Nanobody substitutions against an HTH cro/C1-type domain-containing protein

An aspartate set among the leucines of a helix was the most distinctive residue of this site, a negative charge on an otherwise oily patch. The target was an HTH cro/C1-type domain-containing protein from Alphaproteobacteria, and the binder a 119-residue nanobody.

Target sequence: MQNKSKSQTTTNPDWLHNSHAGELLLSEFMEPLGMDAAALAKALGVSARQIQAVIDGDADMDADLDLRLARYFRMSEGFFLGLQLDYELLEAKRVLNGELDRIVPRAA

Starting nanobody: QLQLVESGGGLVQPGGSLRLSCEASGFSISGYYVGWYRQAPGKQRELVAFITILGRAMYADSVKGRFTISRDNAKNTVYLQMNSLRPEDTAIYYCAAHGLIGGTWVSYWGKGTPVTVSS

Here is the predicted structure of the unmutated complex.
């Protein structure tokens, strides 16, 4: 039998899947400015559903959204995509559980 | 118990340099995203530099080319090297660490270190 919610690694009691990019977008860019998903979506020219899905971890950050966010918040392009990349690499390393040590780096 | 402590702020003339330090106590900084933020009087706090867990550095347009963020996990510290400082860089500088603890997204903030750039 699975855990009580069948959801693994939930970040809050609403069973939302966590996304590093979505969490940082909400906590460090939106909340300090008092912005909700609708306000950000209007500013970016995208749907509020897309913004909410990224915040909730239900959709991935993509290049189109990264570029809109970088323009709006005046940050380096690739920042939010980089957060998603970091998450994917860190999670893959956790699942691999040391298996990479069996691969010998090619001699230079 | 868990805290971040900024240091290295002060008064500096335009064109000068400062290195800010953000040292973590009670937890390992290596598992966290870390940002340097600043807040000038009467303005909203803004992110100026950010470093990911894997070492990817990002900058606000206003500081790119002048500021460098780095981490030294062995010293449990993240740095902000600030060069070519301008009066507009005057602010209280905060560091913050962001990450998952027990499946919960959390943020820890330092108390801030003031930086004044004036002739």

All structures and binding changes came from a computational model judging predicted interfaces, and none was measured. Residues were numbered sequentially along each chain, without an antibody scheme.

That aspartate, target D86, initially accepted hydrogen bonds from T52 and the L54 backbone in the binder's CDR2 loop. Binder F50 and M58 lay against target F79, while Y33 in CDR1 and L100 and W105 in CDR3 surrounded target H20. Each step applied script-chosen substitutions to the working design, the best so far.

Step 1. The model said S28T+W105F weakened the interface. In CDR3, W105 had rested on target H20, E23 and L24, whereas the smaller phenylalanine only grazed target S19 and E23. The binder shifted, and its Y33 lost the hydrogen bond to target H20. Position 28 made no steady contact either way, so lost ring surface seemed the likelier cause in this setting.

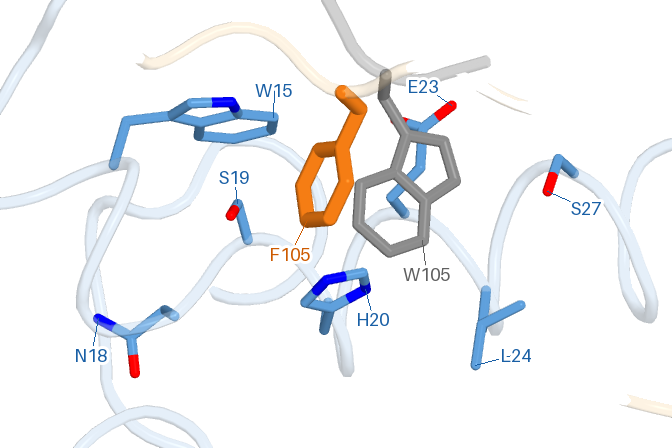
W105F, with the old side chain gray, the new one orange, and target residues including H20, E23 and L24 blue. The close-ups each come from a single predicted structure, whose polar contacts are dashed; the description keeps to bonds found in a majority of the models.

Step 2. With L54K+H98W applied, binding was expected to weaken greatly. L54 had nestled against target D86, L89 and L90, and H98 in CDR3 against target L24 and E28. The variant could not be placed reliably. A charge among leucines or an oversized ring might each have been responsible.

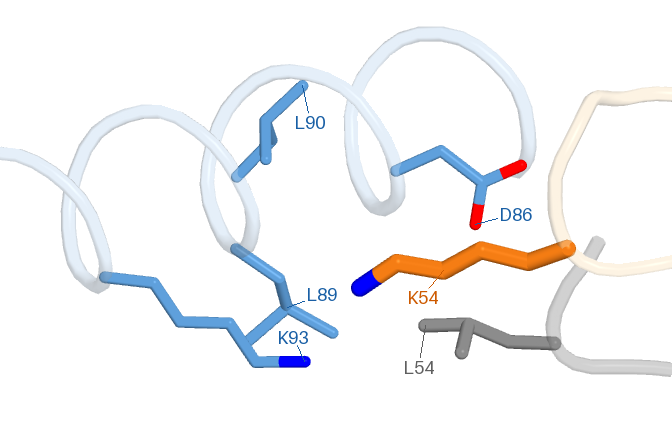
L54K beside target D86, L89, L90 and K93.

Step 3. Logged L54V+Y59F. Predicted affinity worsened. The shorter valine lost target L89 and the backbone hydrogen bond to target D86 as the pose moved. F59 preserved the backbone bonds to target S76, which suggested that position 54 was the costlier CDR2 change.

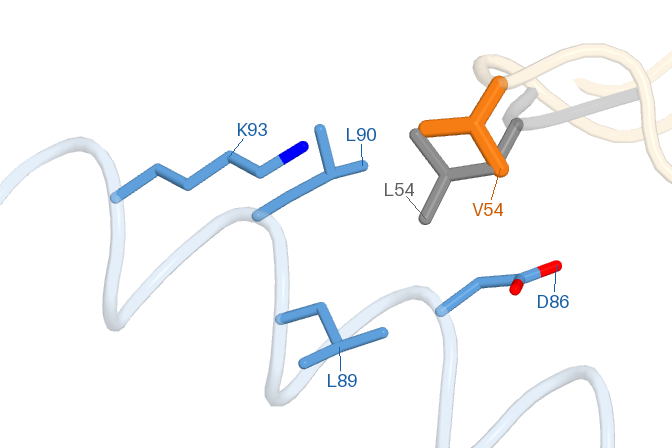
L54V with target D86, L89 and L90.

Step 4. According to the model, F50I+T52R+G103L+W105Y weakened the interface severely. No dependable pose emerged. The substitutions removed the F50 ring from target L24 and F79 and the T52 hydroxyl from target D86, besides altering CDR3, so no single cause could be identified.

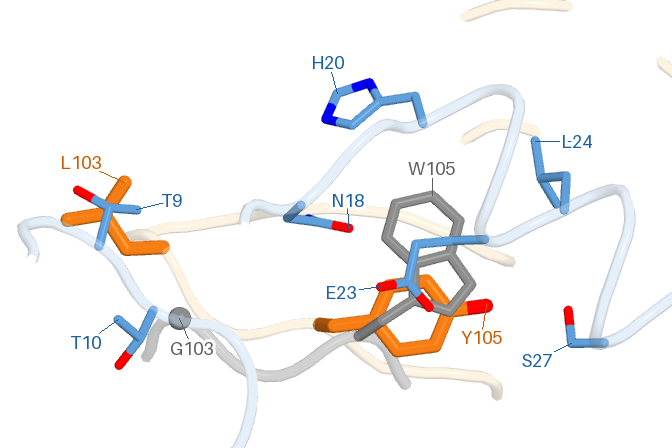
W105Y+G103L laid onto the earlier pose, near target H20, E23 and L24.

Step 5. Once T52M+L54K+H98D+T104H was applied, computed binding fell sharply. The binder's placement became uncertain. Methionine lacked the hydroxyl that T52 had offered target D86, and an aspartate at binder position 98 may have repelled target E28.

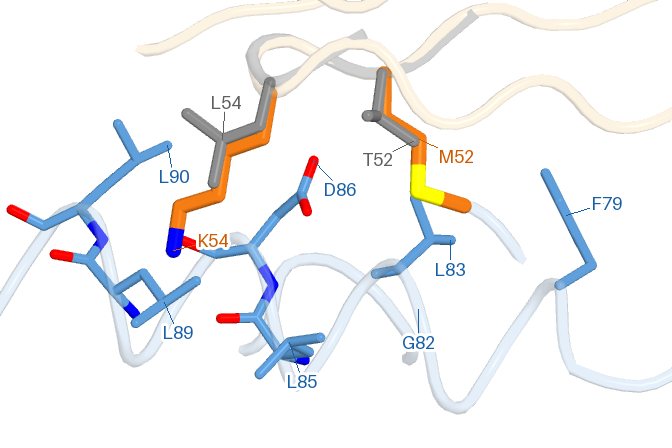
L54K+T52M laid onto the earlier pose, near target L83, D86 and L89.

Step 6. Logged W105N+S107Y. Modelled affinity declined. Asparagine gave up the tryptophan's packing on target H20, E23 and L24, and both new CDR3 residues merely skimmed the surface around target S27 and E31. Binder Y33 also left target H20 and L83. Fresh CDR3 contacts with target W15 and H17 apparently did not compensate.

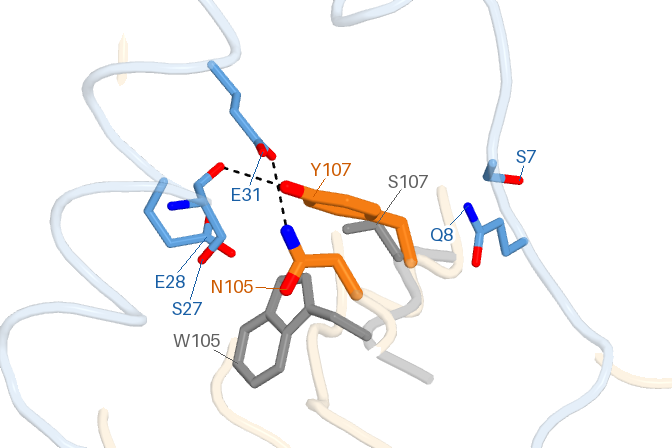
W105N+S107Y near target S27, E28 and E31, with the old binder laid onto the new pose.

Step 7. The model said Y59A+S107L loosened the interface. A59 lost the backbone hydrogen bonds to target S76, and L107 lost serine's faint contact with target E28. Since phenylalanine had preserved those bonds, a ring at 59 may have helped position the CDR2 backbone. The starting nanobody remained the working design.

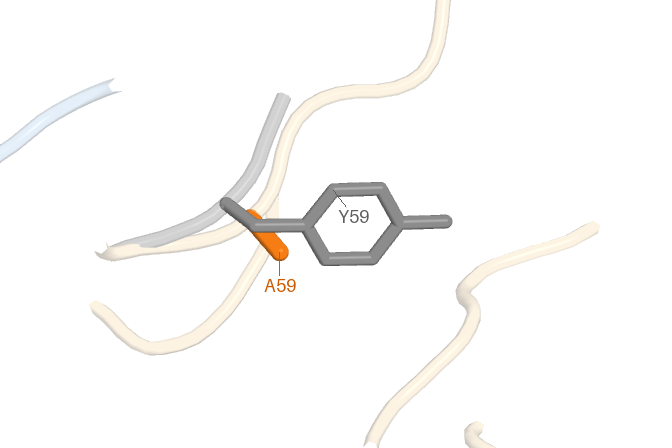
Y59A, with the old binder laid onto the new pose and no target residue close enough to draw.

Step 8. With S28T+M58L+L100S+I101P applied, binding was expected to strengthen. M58 had lain along target S76, G78 and F79; leucine instead met target F79, G82 and L83, a more hydrophobic patch that plausibly suited it. In the shifted pose, binder L47 gained target F79 and binder F50 gained target L83, while binder positions 33 and 100 let go of target H20. S100 and P101 only brushed the target. No substitution was isolated, and all four entered the working design.

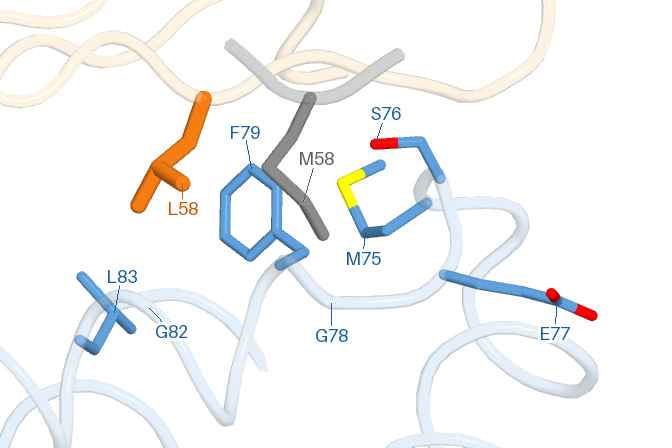
M58L among target S76, G78, F79, G82 and L83.

Step 9. Logged R56H+L58I. Predicted affinity worsened greatly. In the working design, R56 of CDR2 lay along target G82 and L85 and formed a salt bridge with target D86. Histidine, shorter and mostly neutral, hardly reached that aspartate. Isoleucine, branching nearer the backbone than leucine, kept only target F79.

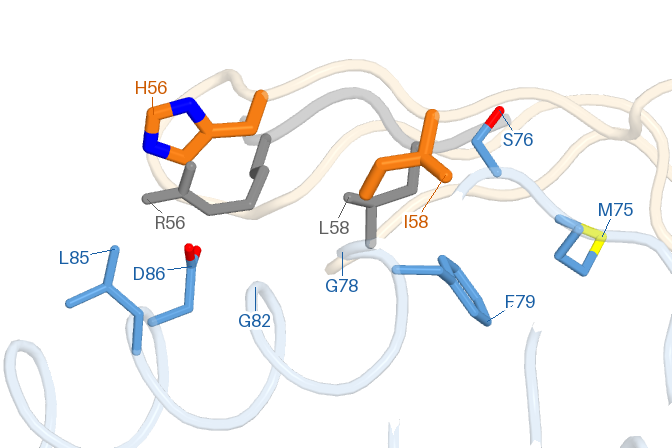
R56H+L58I facing target F79, G82, L85 and D86.

Step 10. In the model, Y33F+W105D weakened the interface. Without its hydroxyl, binder residue 33 lost a hydrogen bond to the backbone of target S19. D105 abandoned the packing on target L24 and put a negative charge near target E23, a probable repulsion.

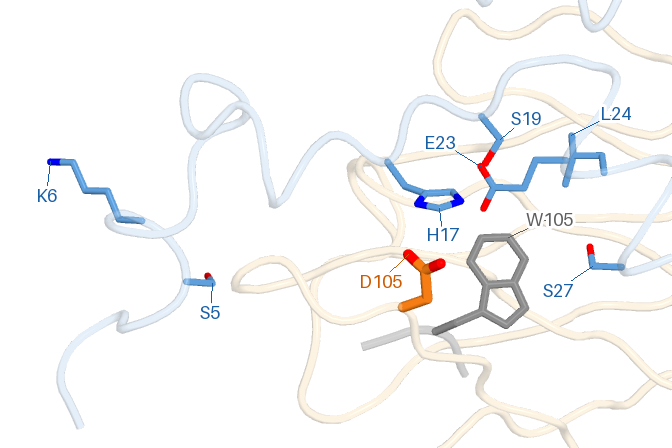
W105D near target S19, E23, L24 and S27.

Step 11. After F50W+T52D was applied, binding was predicted to be far weaker. No trustworthy pose was found. F50 had fitted among target L24, F79 and L83, where tryptophan was perhaps too large, and D52 replaced a hydrogen-bond donor to target D86 with a like charge.

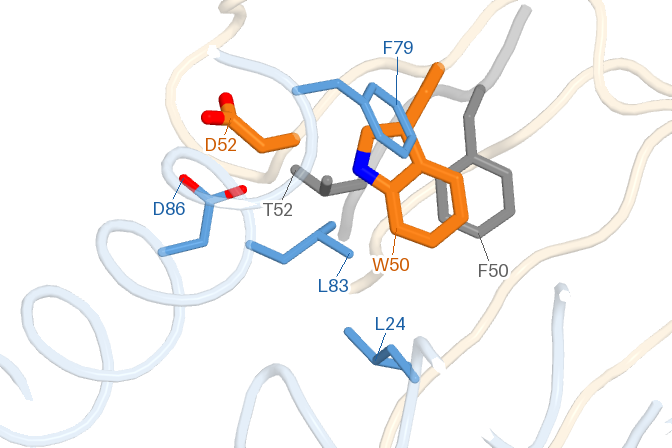
F50W+T52D with target L24, F79, L83 and D86.

Step 12. Logged T28S+Y33D+L58M+S100F. Computed affinity dropped steeply. Methionine at 58 withdrew from target G82 and L83, and binder R56 lost target L85. D33 gave up the tyrosine's hold on target S19 and L24, while F100 made only glancing contacts. The damage could not be apportioned among them.

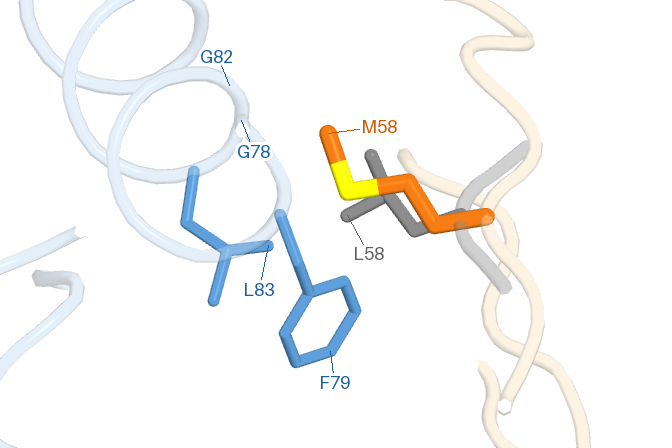
L58M beside target G78, F79, G82 and L83.

Step 13. The model said Y33F+R56L weakened the interface. F33 traded its hydrogen bond to target S19 for packing on target L83 and D86. L56 retained only target G82 and could form no salt bridge. Together with step 9, this suggested that arginine's reach and charge mattered, although neither step changed it alone.

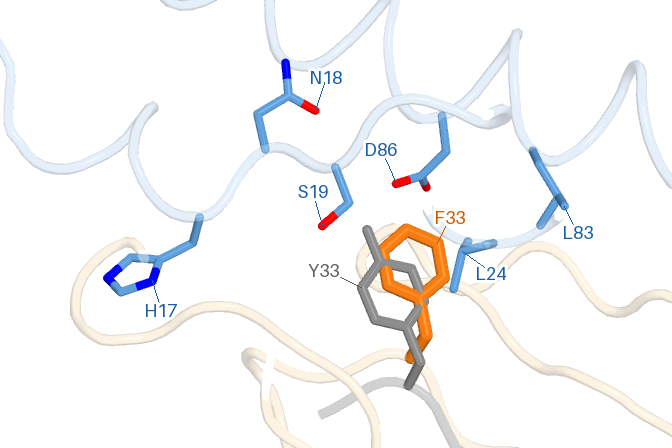
Y33F with target S19, L24, L83 and D86.

Step 14. With L58A+P101Y applied, binding was expected to weaken greatly. Alanine reached only target F79, and Y101 found no steady partner. As the binder moved, its L47 came off target F79 and its R56 lost packing on target L85 and D86. L58 may therefore have braced its neighbours as well as filling space.

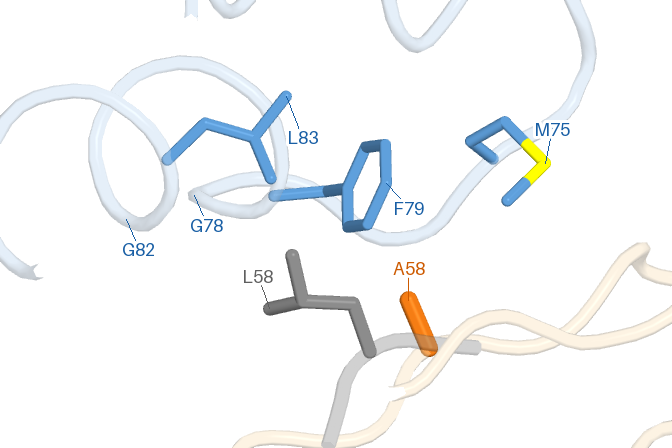
L58A opposite target F79, G82 and L83.

Step 15. Logged S100L+G102I. Predicted affinity worsened. L100 gained packing and a backbone hydrogen bond with target H17, while I102 lost just a faint contact with target L16. These CDR3 contacts did not explain the decline.

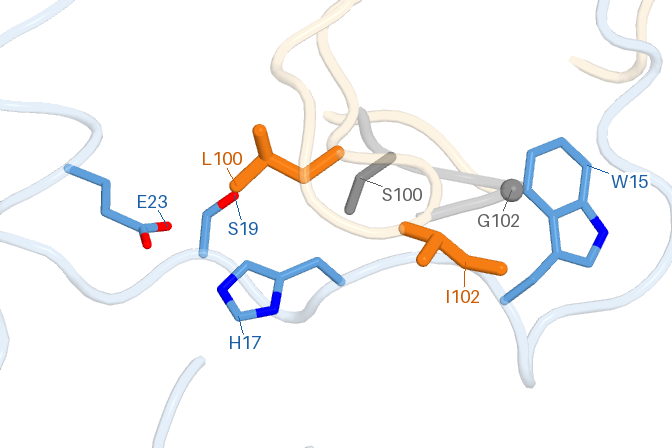
S100L+G102I near target W15, H17 and S19, with the old binder laid onto the new pose.

Step 16. By the model's estimate, G99A+G102E strengthened the interface. Neither new residue touched the target steadily, but binder S100 gained a hydrogen bond to target E23, and binder W105 gained packing and a hydrogen bond with target E28. Replacing flexible glycines may have settled CDR3 into a better shape. Both substitutions joined the working design.

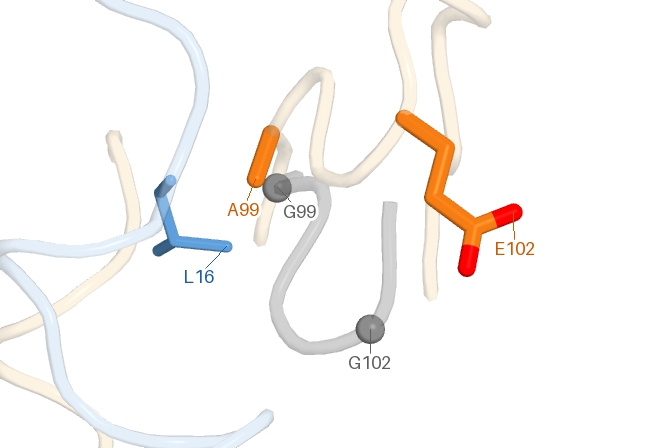
G99A+G102E with target L16.

Step 17. When L54W+R56E+Y59K+G103K was applied, modelled binding became far weaker. The complex had no reliable arrangement. Reversing the charge at 56 probably turned the salt bridge with target D86 into a repulsion, though added bulk at 54 or either new lysine could also have contributed.

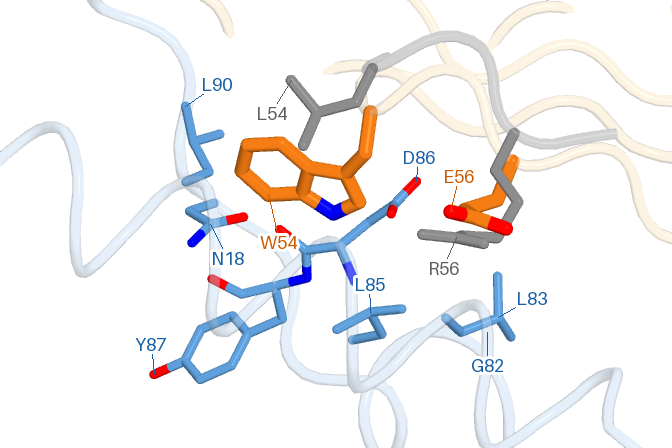
L54W+R56E laid onto the earlier pose, near target G82, L85, D86 and L90.

Step 18. Logged Y33D+W105F. Predicted affinity improved. D33 scarcely reached target S19, while F105 lay across target S19, E23, L24 and S27. Binder residues 37, 98 and 105 lost hydrogen bonds to target E28, but binder Y37, L47 and H98 gained packing on target E28, M75 and L24, respectively. Each substitution had appeared in a losing combination (steps 1 and 12), so their pairing or the remodelled CDR3 may have made the difference. Both were carried forward.

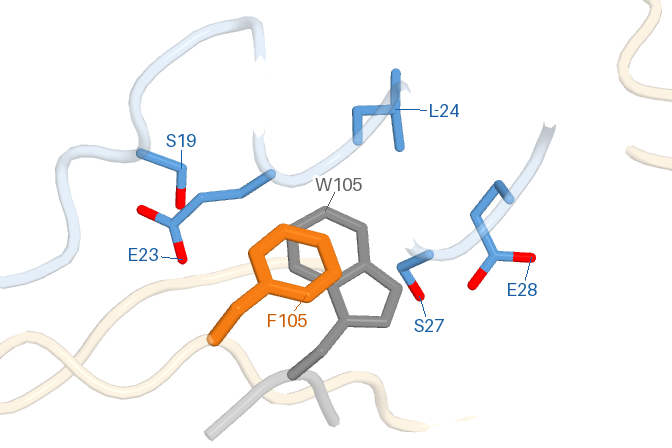
W105F against target S19, E23, L24, S27 and E28.

Step 19. The model said Y32L+G103A weakened the interface. L32 in CDR1 picked up target W15, and A103 grazed target E23 just as glycine had. The cost seemed to arise elsewhere: binder S100 lost backbone hydrogen bonds to target H17 and S19, and binder W109 came away from target E28.

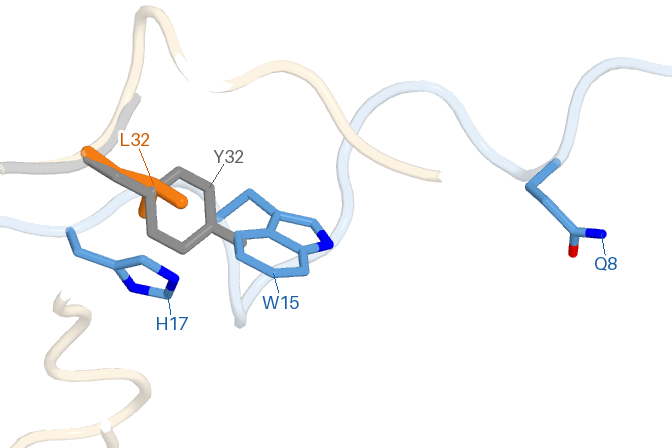
Y32L near target Q8, W15 and H17.

The best design was that of step 18, carrying S28T+Y33D+M58L+G99A+L100S+I101P+G102E+W105F. It was predicted to bind far better than the starting nanobody, with a confidently modelled interface.

Final nanobody: QLQLVESGGGLVQPGGSLRLSCEASGFTISGYDVGWYRQAPGKQRELVAFITILGRALYADSVKGRFTISRDNAKNTVYLQMNSLRPEDTAIYYCAAHASPEGTFVSYWGKGTPVTVSS

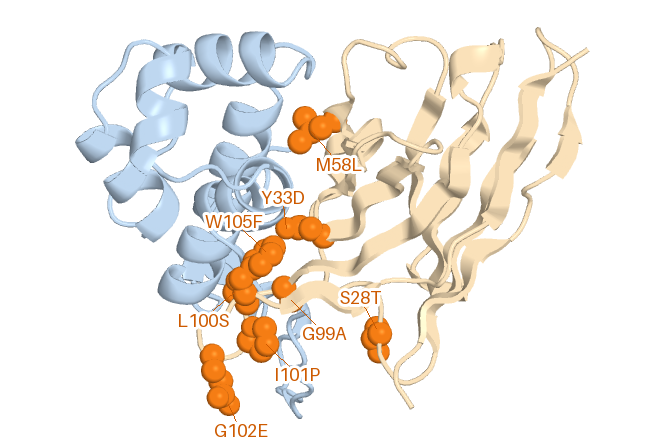
The whole final complex, with the target pale blue, the binder pale orange and side chains that differ from the start as orange spheres.

The predictions favored a binder anchored through CDR2. Around target D86, they preferred a small hydrogen-bond donor at binder position 52 and arginine at 56, with I53 and L54 covering the target's adjacent leucines. Target F79 and L83 were best served by phenylalanine at 50 and leucine at 58, and an aromatic residue at 59 preserved the backbone bonds to target S76. The framework extended this surface, with L47 on target F29, M75 and F79, and R45 in a salt bridge with target E28.

In CDR3, the predictions favored H98 against target L24 and E28, serine at 100 bonded to target H17 and S19, and the joint replacement of glycines 99 and 102. Position 105 suited an aromatic ring over target L24, its best size apparently depending on the surrounding binder residues.

They disfavored combinations that put acidic side chains near target D86, E23 or E28, introduced lysine at 54, or shortened, enlarged or reshaped the hydrophobic residues at 50, 54 and 58. Because every step changed several residues, these preferences remained inferences about individual positions.